Side-chain preferences of a minibinder at a MarR family regulator

The site on this MarR family transcriptional regulator from Xanthomonadales poses a mixed chemical problem. Its helices present aromatic and aliphatic groups beside lysines and arginines, so a partner must cover nonpolar surface while accommodating positive charge. The binder is a 78-residue miniprotein. All structures and binding effects described here are inferred by computation, and none has been measured.

Target sequence: MNVSMEAPRTPQHDLVAMTAALRGALMQRVEQGIQSSGLESYYLYLVAKRLTFAGPQTAVVLSEQLRQNPLVIEDNLHRMLVKGMVTLEGDTWSITDTGRNALTAANDSGTEVLNDIRETIGAEACDQLVAGMRNALAALRRVA

Starting binder sequence: DKSYMELFRDLARVRSKDEFYDFLEELAENVDENDFIFYEEFKSKAEEVLKSPFSDEVHKKLIELFLDFLDAVPFVKL

The predicted pose of the binder on its target:
């Protein structure tokens, strides 16, 4: 096997590594951009969104919906409770006006961050990347 | 035009396959063109679920699929 620091790696190797690195870089920017809302992570944003759309939920149901450990969900819900973003009645969690306002703020800030990401990458390059990713996902889903 | 919250409420009231296809038509008319790829995925998965007779369990699965669609649409305005 020929190993060289100057030789390009195979495209399939780069696909896996670059996709993971890109996801990390994007999430860091998104989470930094929405932190002022009080929803400190994209995960907390998704919890607030689920409670807003679906209404009151148990931690068990939320963990199933978001594919997360129930203990992690419950820890994060208690952190939101301290901030006044949710309430607990029995085993049922509900979003408050404070939580809905945080969600609205995160939606506004998140939109601006996504626009900034597109401009940072370059609008044409970003759009080409998304189109390529869409095509790749479609192909992979047909084989599965 | 309907918001995604109003569309969710419409889905909660669906009680038959025919009513669900009416909902799909309405959703398609209200989905932003940038989100249409997520709409197509939702529709495809929902049609698989609807191979079974419409029941409370099927309805619950359709609601869960729509919530997954809403998760995929980033920073949805309320």
């Amino acid at each position: 096997m020929n190993v060289s620091m100057e030789a390009p790696r195979t495209p399939q190797h780069d696909l896996v590594a670059m996709t993971a690195a890109l996801r990390g870089a994007l999430m860091q920017r998104v989470e930094q951009g929405i932190q002022s809302s009080g929803l400190e992570s994209y995960y907390l944003y998704l919890v607030a969104k689920r409670l807003t759309f679906a209404g009151p939920q148990t931690a068990v149901v939320l963990s199933e919906q978001l594919r997360q450990n129930p203990l992690v969900i419950e820890d994060n819900l208690h952190r939101m409770l301290v901030k006044g973003m949710v309430t607990l009645e029995g085993d049922t969690w509900s979003i408050t006006d404070t939580g809905r306002n945080a969600l609205t703020a995160a939606n506004d800030s998140g939109t601006e961050v996504l626009n900034d990401i597109r401009e940072t990458i370059g609008a044409e390059a970003c759009d080409q990347l998304v189109a390529g990713m869409r095509n790749a996902l479609a192909a992979l889903r047909r084989v599965a | 035009d309907k918001s995604y919250m109003e569309l969710f409420r419409d889905l909660a009231r669906v009680r038959s396959k025919d009513e669900f296809y009416d909902f799909l038509e309405e959703l398609a008319e209200n989905v932003d063109e940038n989100d249409f790829i997520f709409y197509e995925e939702f529709k495809s998965k929902a049609e698989e679920v609807l191979k079974s007779p419409f029941s409370d369990e099927v309805h619950k699965k359709l609601i869960e699929l729509f919530l997954d669609f809403l998760d995929a649409v980033p920073f949805v305005k309320l």

In the starting model, the binder's first and fourth helices lie against target Phe53 and Ala54, its acidic residues pair with target arginines, and its C-terminal loop runs along target Tyr45, Leu103 and Asn107. Each step mutates the current lead, initially this design, and is compared with it. Mutations always refer to the binder.

Step 1. L70M replaces a leucine in binder helix 4 that rests on target Phe53 and forms a backbone hydrogen bond to target Lys49. The variant ranks worse and is dropped. Its placement is too uncertain to assign contacts, but a flexible, unbranched methionine may fit beside the ring less snugly.

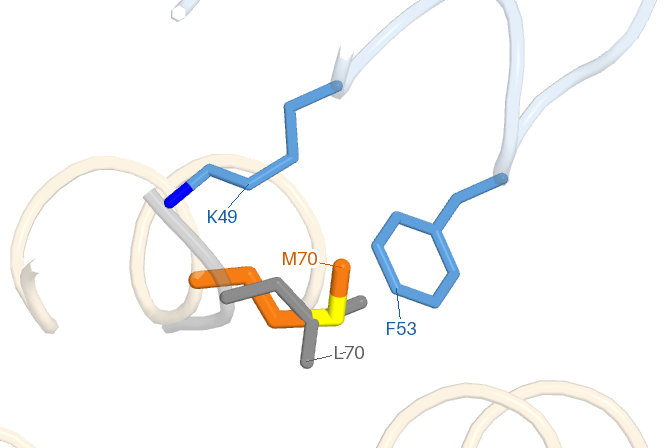
L70M beside target Lys49 and Phe53, with the old side chain in gray, the new one in orange and target residues in blue. Throughout, dashed lines are the polar contacts of just the one model drawn; only those that persist from model to model count as bonds in the text.

Step 2. L70F puts an aromatic ring in place of the same leucine, next to target Phe53 and Lys49. It comes out far behind in the prediction, without a reliable binding geometry. Phenylalanine is also hydrophobic, which suggests that shape matters here as well as nonpolar character.

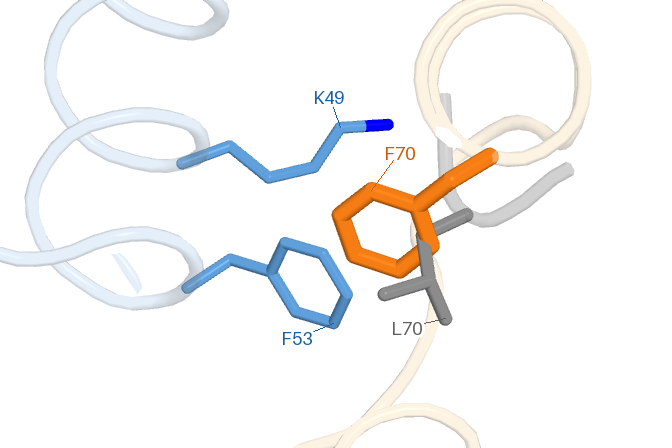
L70F near target Lys49 and Phe53.

Step 3. L67K and D71E change two helix 4 residues, a leucine touching target Ala54 and an aspartate salt-bridged to target Arg50. The pair ranks far worse, and the model cannot settle on a complex. A lysine near target Lys49 and Arg50 could be repelled, and glutamate could misplace the negative charge, but these effects are not separated.

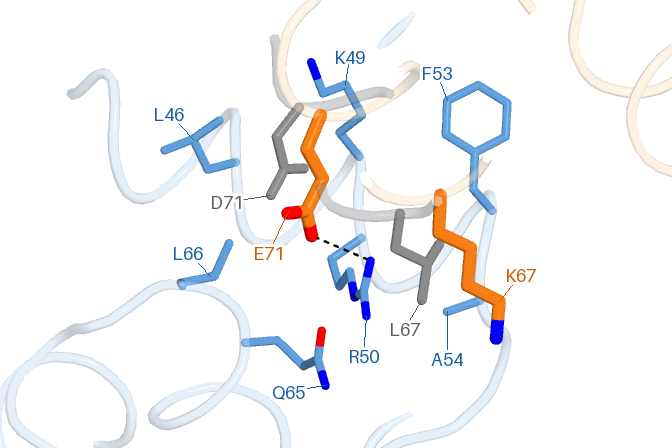
L67K and D71E near target Lys49, Arg50, Phe53 and Ala54.

Step 4. F75T and V76T alter the binder's terminal loop. Phe75 nestles among target Val30, Ile34, Tyr42, Tyr45, Asn107, Gly110 and Leu114, while Val76 touches target Lys49 and hydrogen-bonds through the backbone to Asn107. The variant falls far behind in the prediction and has no dependable pose. A small, polar threonine probably cannot fill the ring's pocket, although either mutation may contribute.

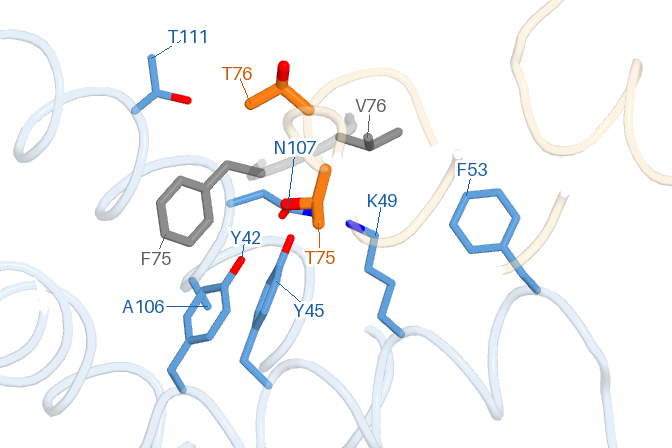
F75T and V76T, overlaid on the earlier design's pose, near target Tyr42, Tyr45, Lys49 and Asn107.

Step 5. L78I exchanges the binder's last residue, which contacts target Thr52, Phe53 and Leu103, for its isomer. The ranking is essentially unchanged, and the current lead keeps leucine. Isoleucine reaches the same partners, so this patch appears to tolerate either branching pattern.

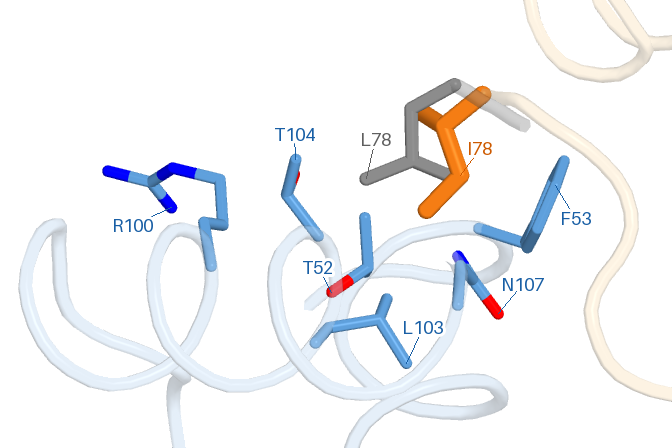
L78I beside target Thr52, Phe53 and Leu103.

Step 6. D68E lengthens a helix 4 aspartate paired with target Arg50 and Arg67, and P74L replaces a loop proline that only grazes target Tyr42 and Tyr45. Together they rank far worse, leaving the binder's position unresolved. Losing proline's rigidity could unsettle the adjacent Phe75, or the longer acid could pair less well with the arginines.

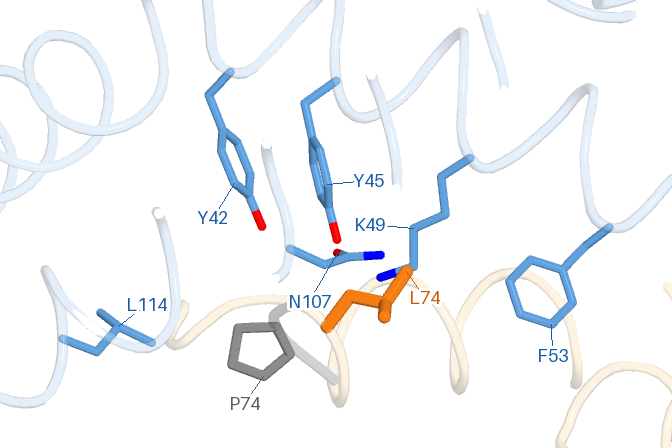
P74L, overlaid on the earlier design's pose, near target Tyr42, Tyr45 and Leu114.

Step 7. F8Y adds a hydroxyl to a helix 1 ring lying on target Phe53 and Ala54, and L67W enlarges the helix 4 leucine that touches Ala54. This variant comes out ahead in the prediction and becomes the current lead. Tyr8 keeps the old contacts, while Trp67 spreads over target Lys49, Arg50 and Phe53. Binder Asp71 gains a salt bridge to Lys49, binder Asp68 loses its bridge to Arg50, and the loop's backbone hydrogen bonds rearrange. An indole plausibly suits both the aromatic ring and the long basic side chains, though the credit belongs to the pair of mutations.

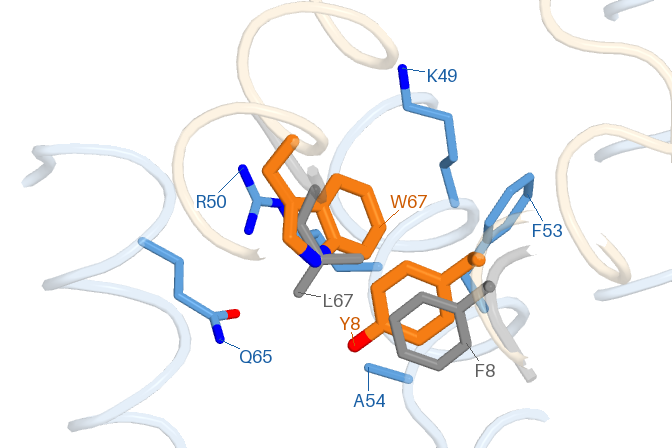
F8Y and L67W against target Lys49, Arg50, Phe53 and Ala54.

Step 8. Y8L removes the ring lying on target Phe53 and Ala54, and I37F adds one in helix 3, where isoleucine touches target Arg134. The combination ranks worse and is set aside. Phe37 additionally reaches target Leu137, but Leu8 loses Ala54 and binder Trp67 loses Lys49. Poorer coverage around Phe53 may outweigh the new contact, or Phe37 may itself be unfavorable.

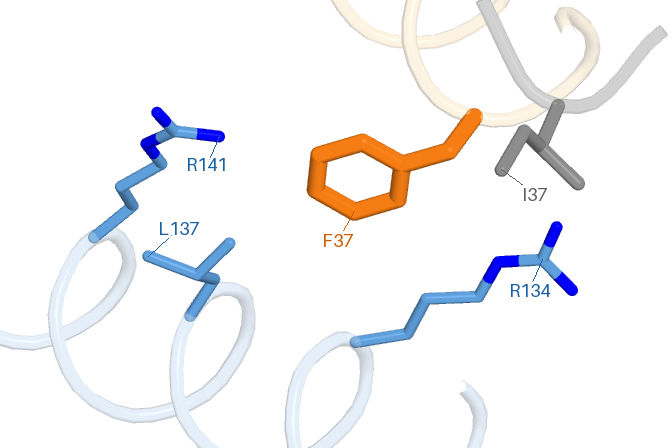
I37F near target Arg134, Leu137 and Arg141.

Step 9. E64T shortens and neutralizes a helix 4 glutamate with no persistent target partner. The variant ranks better, and the current lead takes on Thr64. The threonine only brushes target Gln65 and Arg67, while the binder's loop loses contacts with target Tyr42 and a hydrogen bond to Tyr45. The contacts do not explain the gain.

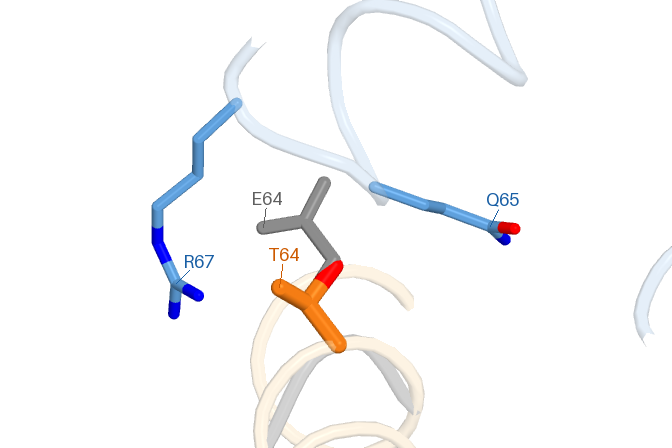
E64T near target Gln65 and Arg67, with the old binder overlaid on the new pose.

Step 10. L78T puts a small polar residue in place of the terminal leucine on target Thr52, Phe53 and Leu103. The prediction puts it far behind. Thr78 keeps Thr52 and Phe53 but no longer reaches Leu103, and binder Val76 picks up Phe53. Since isoleucine is tolerated, the likely problem is lost nonpolar bulk rather than branching.

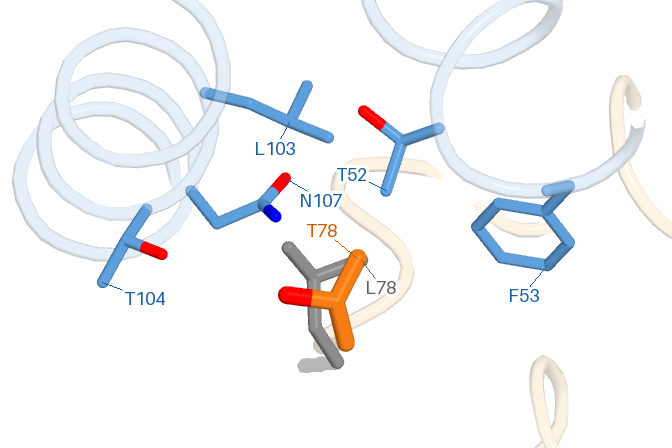
L78T beside target Thr52, Phe53 and Leu103.

Step 11. M5I changes a helix 1 methionine on target Phe53, and N34D adds charge to a helix 3 asparagine that skims target Arg134. The variant ranks about level with the current lead and is not adopted. Ile5 keeps Phe53, Asp34 packs against Arg134 with a backbone hydrogen bond, and binder Lys60 pairs with target Glu64. These added contacts bring no evident net benefit.

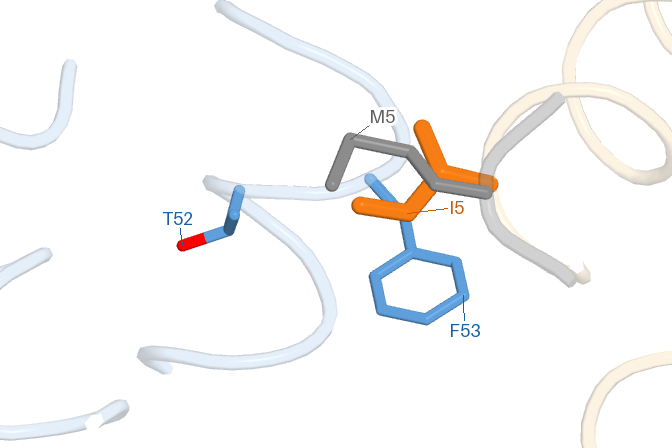
M5I near target Thr52 and Phe53.

Step 12. L70D introduces an acid where leucine covers target Phe53 and makes its backbone bond to target Lys49. It ranks far worse, and no trustworthy complex emerges. Despite the nearby lysine, a carboxylate is probably costly to bury against a ring. With methionine and phenylalanine also behind, this position seems to need leucine's shape as well as its hydrophobicity.

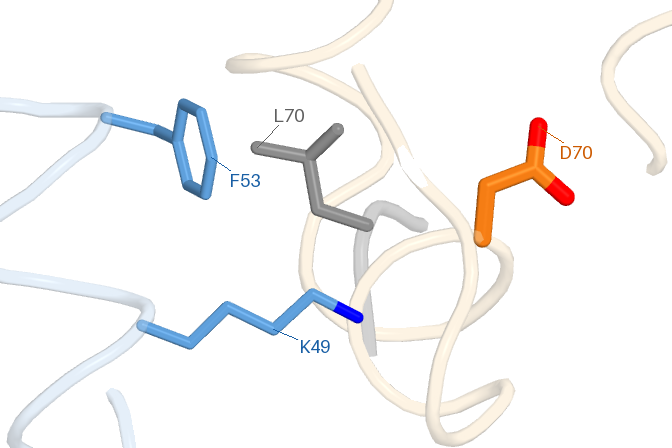
L70D near target Lys49 and Phe53.

Step 13. W67L restores leucine where tryptophan now spans target Lys49, Arg50, Phe53 and Gln65, and L78M replaces the leucine on target Thr52, Phe53 and Leu103. The double mutant comes out far behind in the prediction. Met78 retains its partners. Leu67 keeps Arg50, adding a backbone hydrogen bond, and Phe53, but loses Lys49 and Gln65. Binder Asp71 loses its bridge to Lys49, while binder Asp68 regains Arg50. Removal of the indole is the likelier cause, though methionine cannot be excluded.

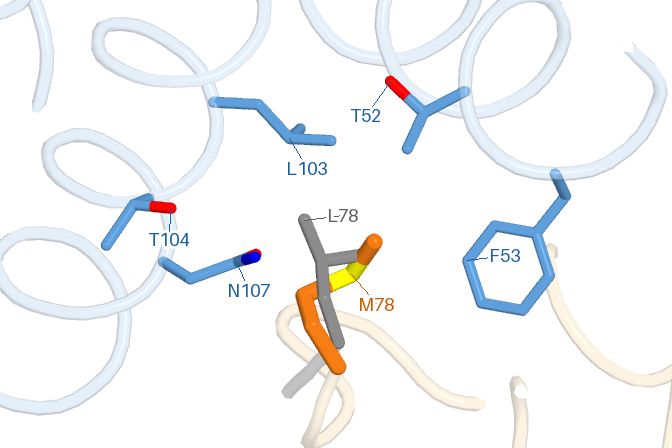
L78M beside target Thr52, Phe53 and Leu103.

Step 14. I37A trims a helix 3 isoleucine that now lies on target Leu137, Ala138 and Arg141, with a backbone hydrogen bond to Arg141. The result ranks worse. Alanine loses these contacts and merely grazes target Arg134, although the binder's loop gains others. This second patch probably needs more nonpolar surface than a methyl group supplies.

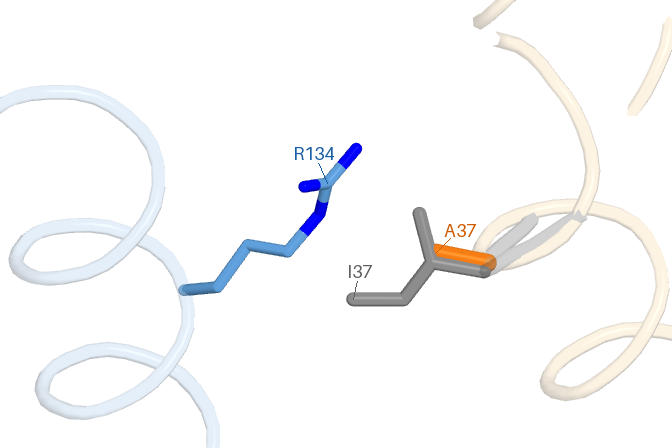
I37A near target Arg134, with the old binder overlaid on the new pose.

Step 15. D71E, this time alone, extends the aspartate that bridges target Lys49 and Arg50. It comes out behind in the prediction. Glu71 keeps Arg50 and touches target Leu46 but loses the Lys49 salt bridge. The shorter acid seems better placed to engage both charges.

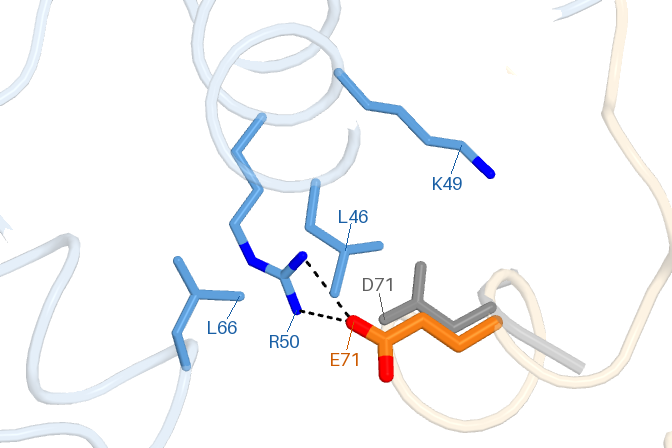
D71E among target Leu46, Lys49 and Arg50.

Step 16. D68L replaces the aspartate paired with target Arg67 by a nonpolar residue. This variant ranks worse. Leu68 finds no lasting partner, and although binder Lys60 pairs with target Glu64 and binder Phe75 regains target Tyr42, these apparently do not offset the lost salt bridge.

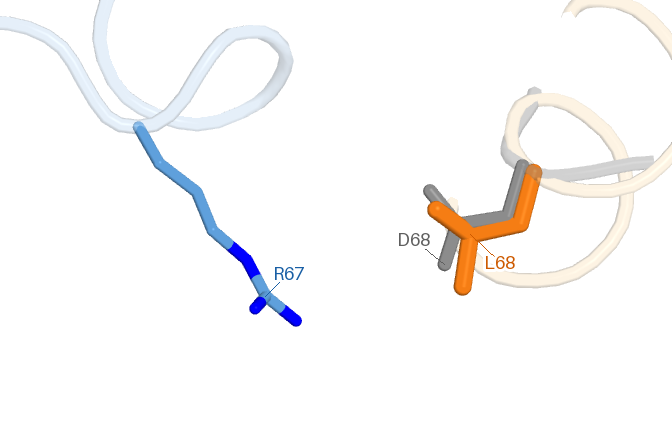
D68L near target Arg67.

Step 17. V76I adds a carbon to the loop valine whose backbone hydrogen-bonds to target Asn107. The variant comes out ahead in the prediction and becomes the current lead. Ile76 keeps that bond, binder Lys60 pairs with target Glu64, and binder Leu78 leaves target Phe53. The Lys60 bridge also appears in variants that do not improve, so the contacts offer no clear explanation. Subtly better filling around the loop is one possibility.

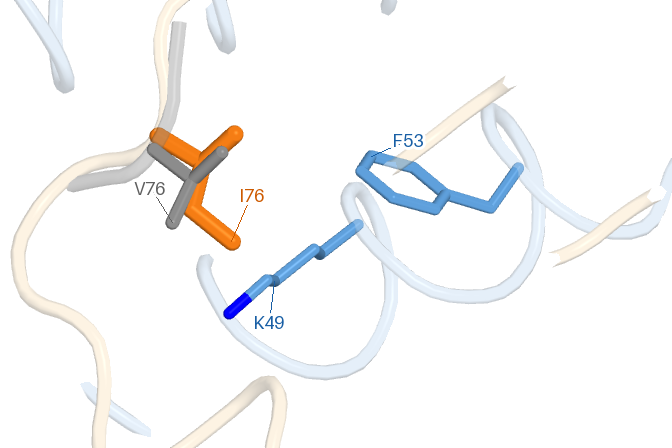
V76I near target Lys49 and Phe53.

Step 18. Y8F removes the hydroxyl from the helix 1 ring on target Phe53 and Ala54. The reversion ranks worse, so tyrosine stays. Phe8 touches the same residues, and binder Leu78 regains Phe53. This single change shows that the prediction prefers the hydroxyl in this background, though no contact reveals why.

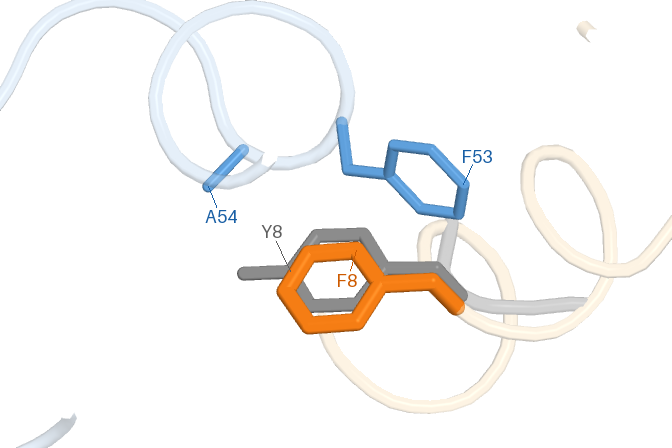
Y8F beside target Phe53 and Ala54.

The best design carries F8Y, E64T, L67W and V76I. It ranks far better than the starting binder, and its interface is predicted with confidence.

Final binder sequence: DKSYMELYRDLARVRSKDEFYDFLEELAENVDENDFIFYEEFKSKAEEVLKSPFSDEVHKKLITLFWDFLDAVPFIKL

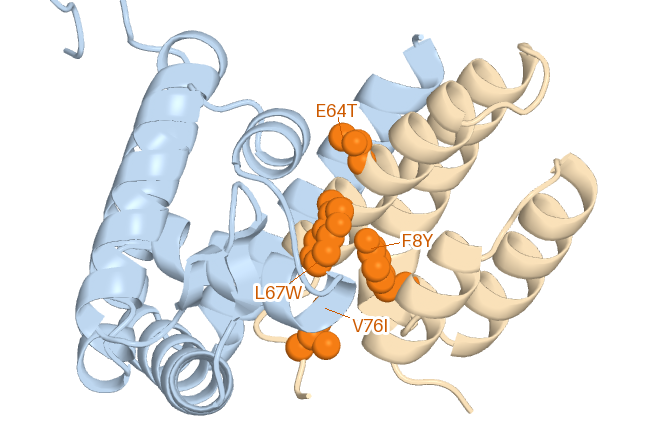
The final complex, with the target in pale blue, the binder in pale orange and side chains that differ from the start as orange spheres.

The predictions favor a binder that surrounds target Phe53 with well-fitted side chains: tyrosine at binder position 8, leucine at 70 and, on the evidence of paired mutations, tryptophan at 67, which also covers target Lys49 and Arg50. Beside them, they favor aspartate at 71 to bridge those two charges and aspartate at 68 for target Arg67. At the edge, threonine is preferred to glutamate at 64.

In the binder's loop, the models support phenylalanine at 75 in the pocket lined by target Val30, Ile34, Tyr45 and Leu114, probably with proline before it, although neither is tested alone. They favor isoleucine at 76 and leucine or isoleucine at 78 to reach target Leu103. Isoleucine at 37 covers the second patch, around target Leu137 and Ala138, next to the salt bridge between binder Glu41 and target Arg141.

The predictions argue against shrinking the nonpolar residues at 37 and 78, putting methionine, phenylalanine or aspartate at 70, lengthening the acid at 71, or replacing the acid at 68 with leucine. Extra contacts alone do not ensure a better rank.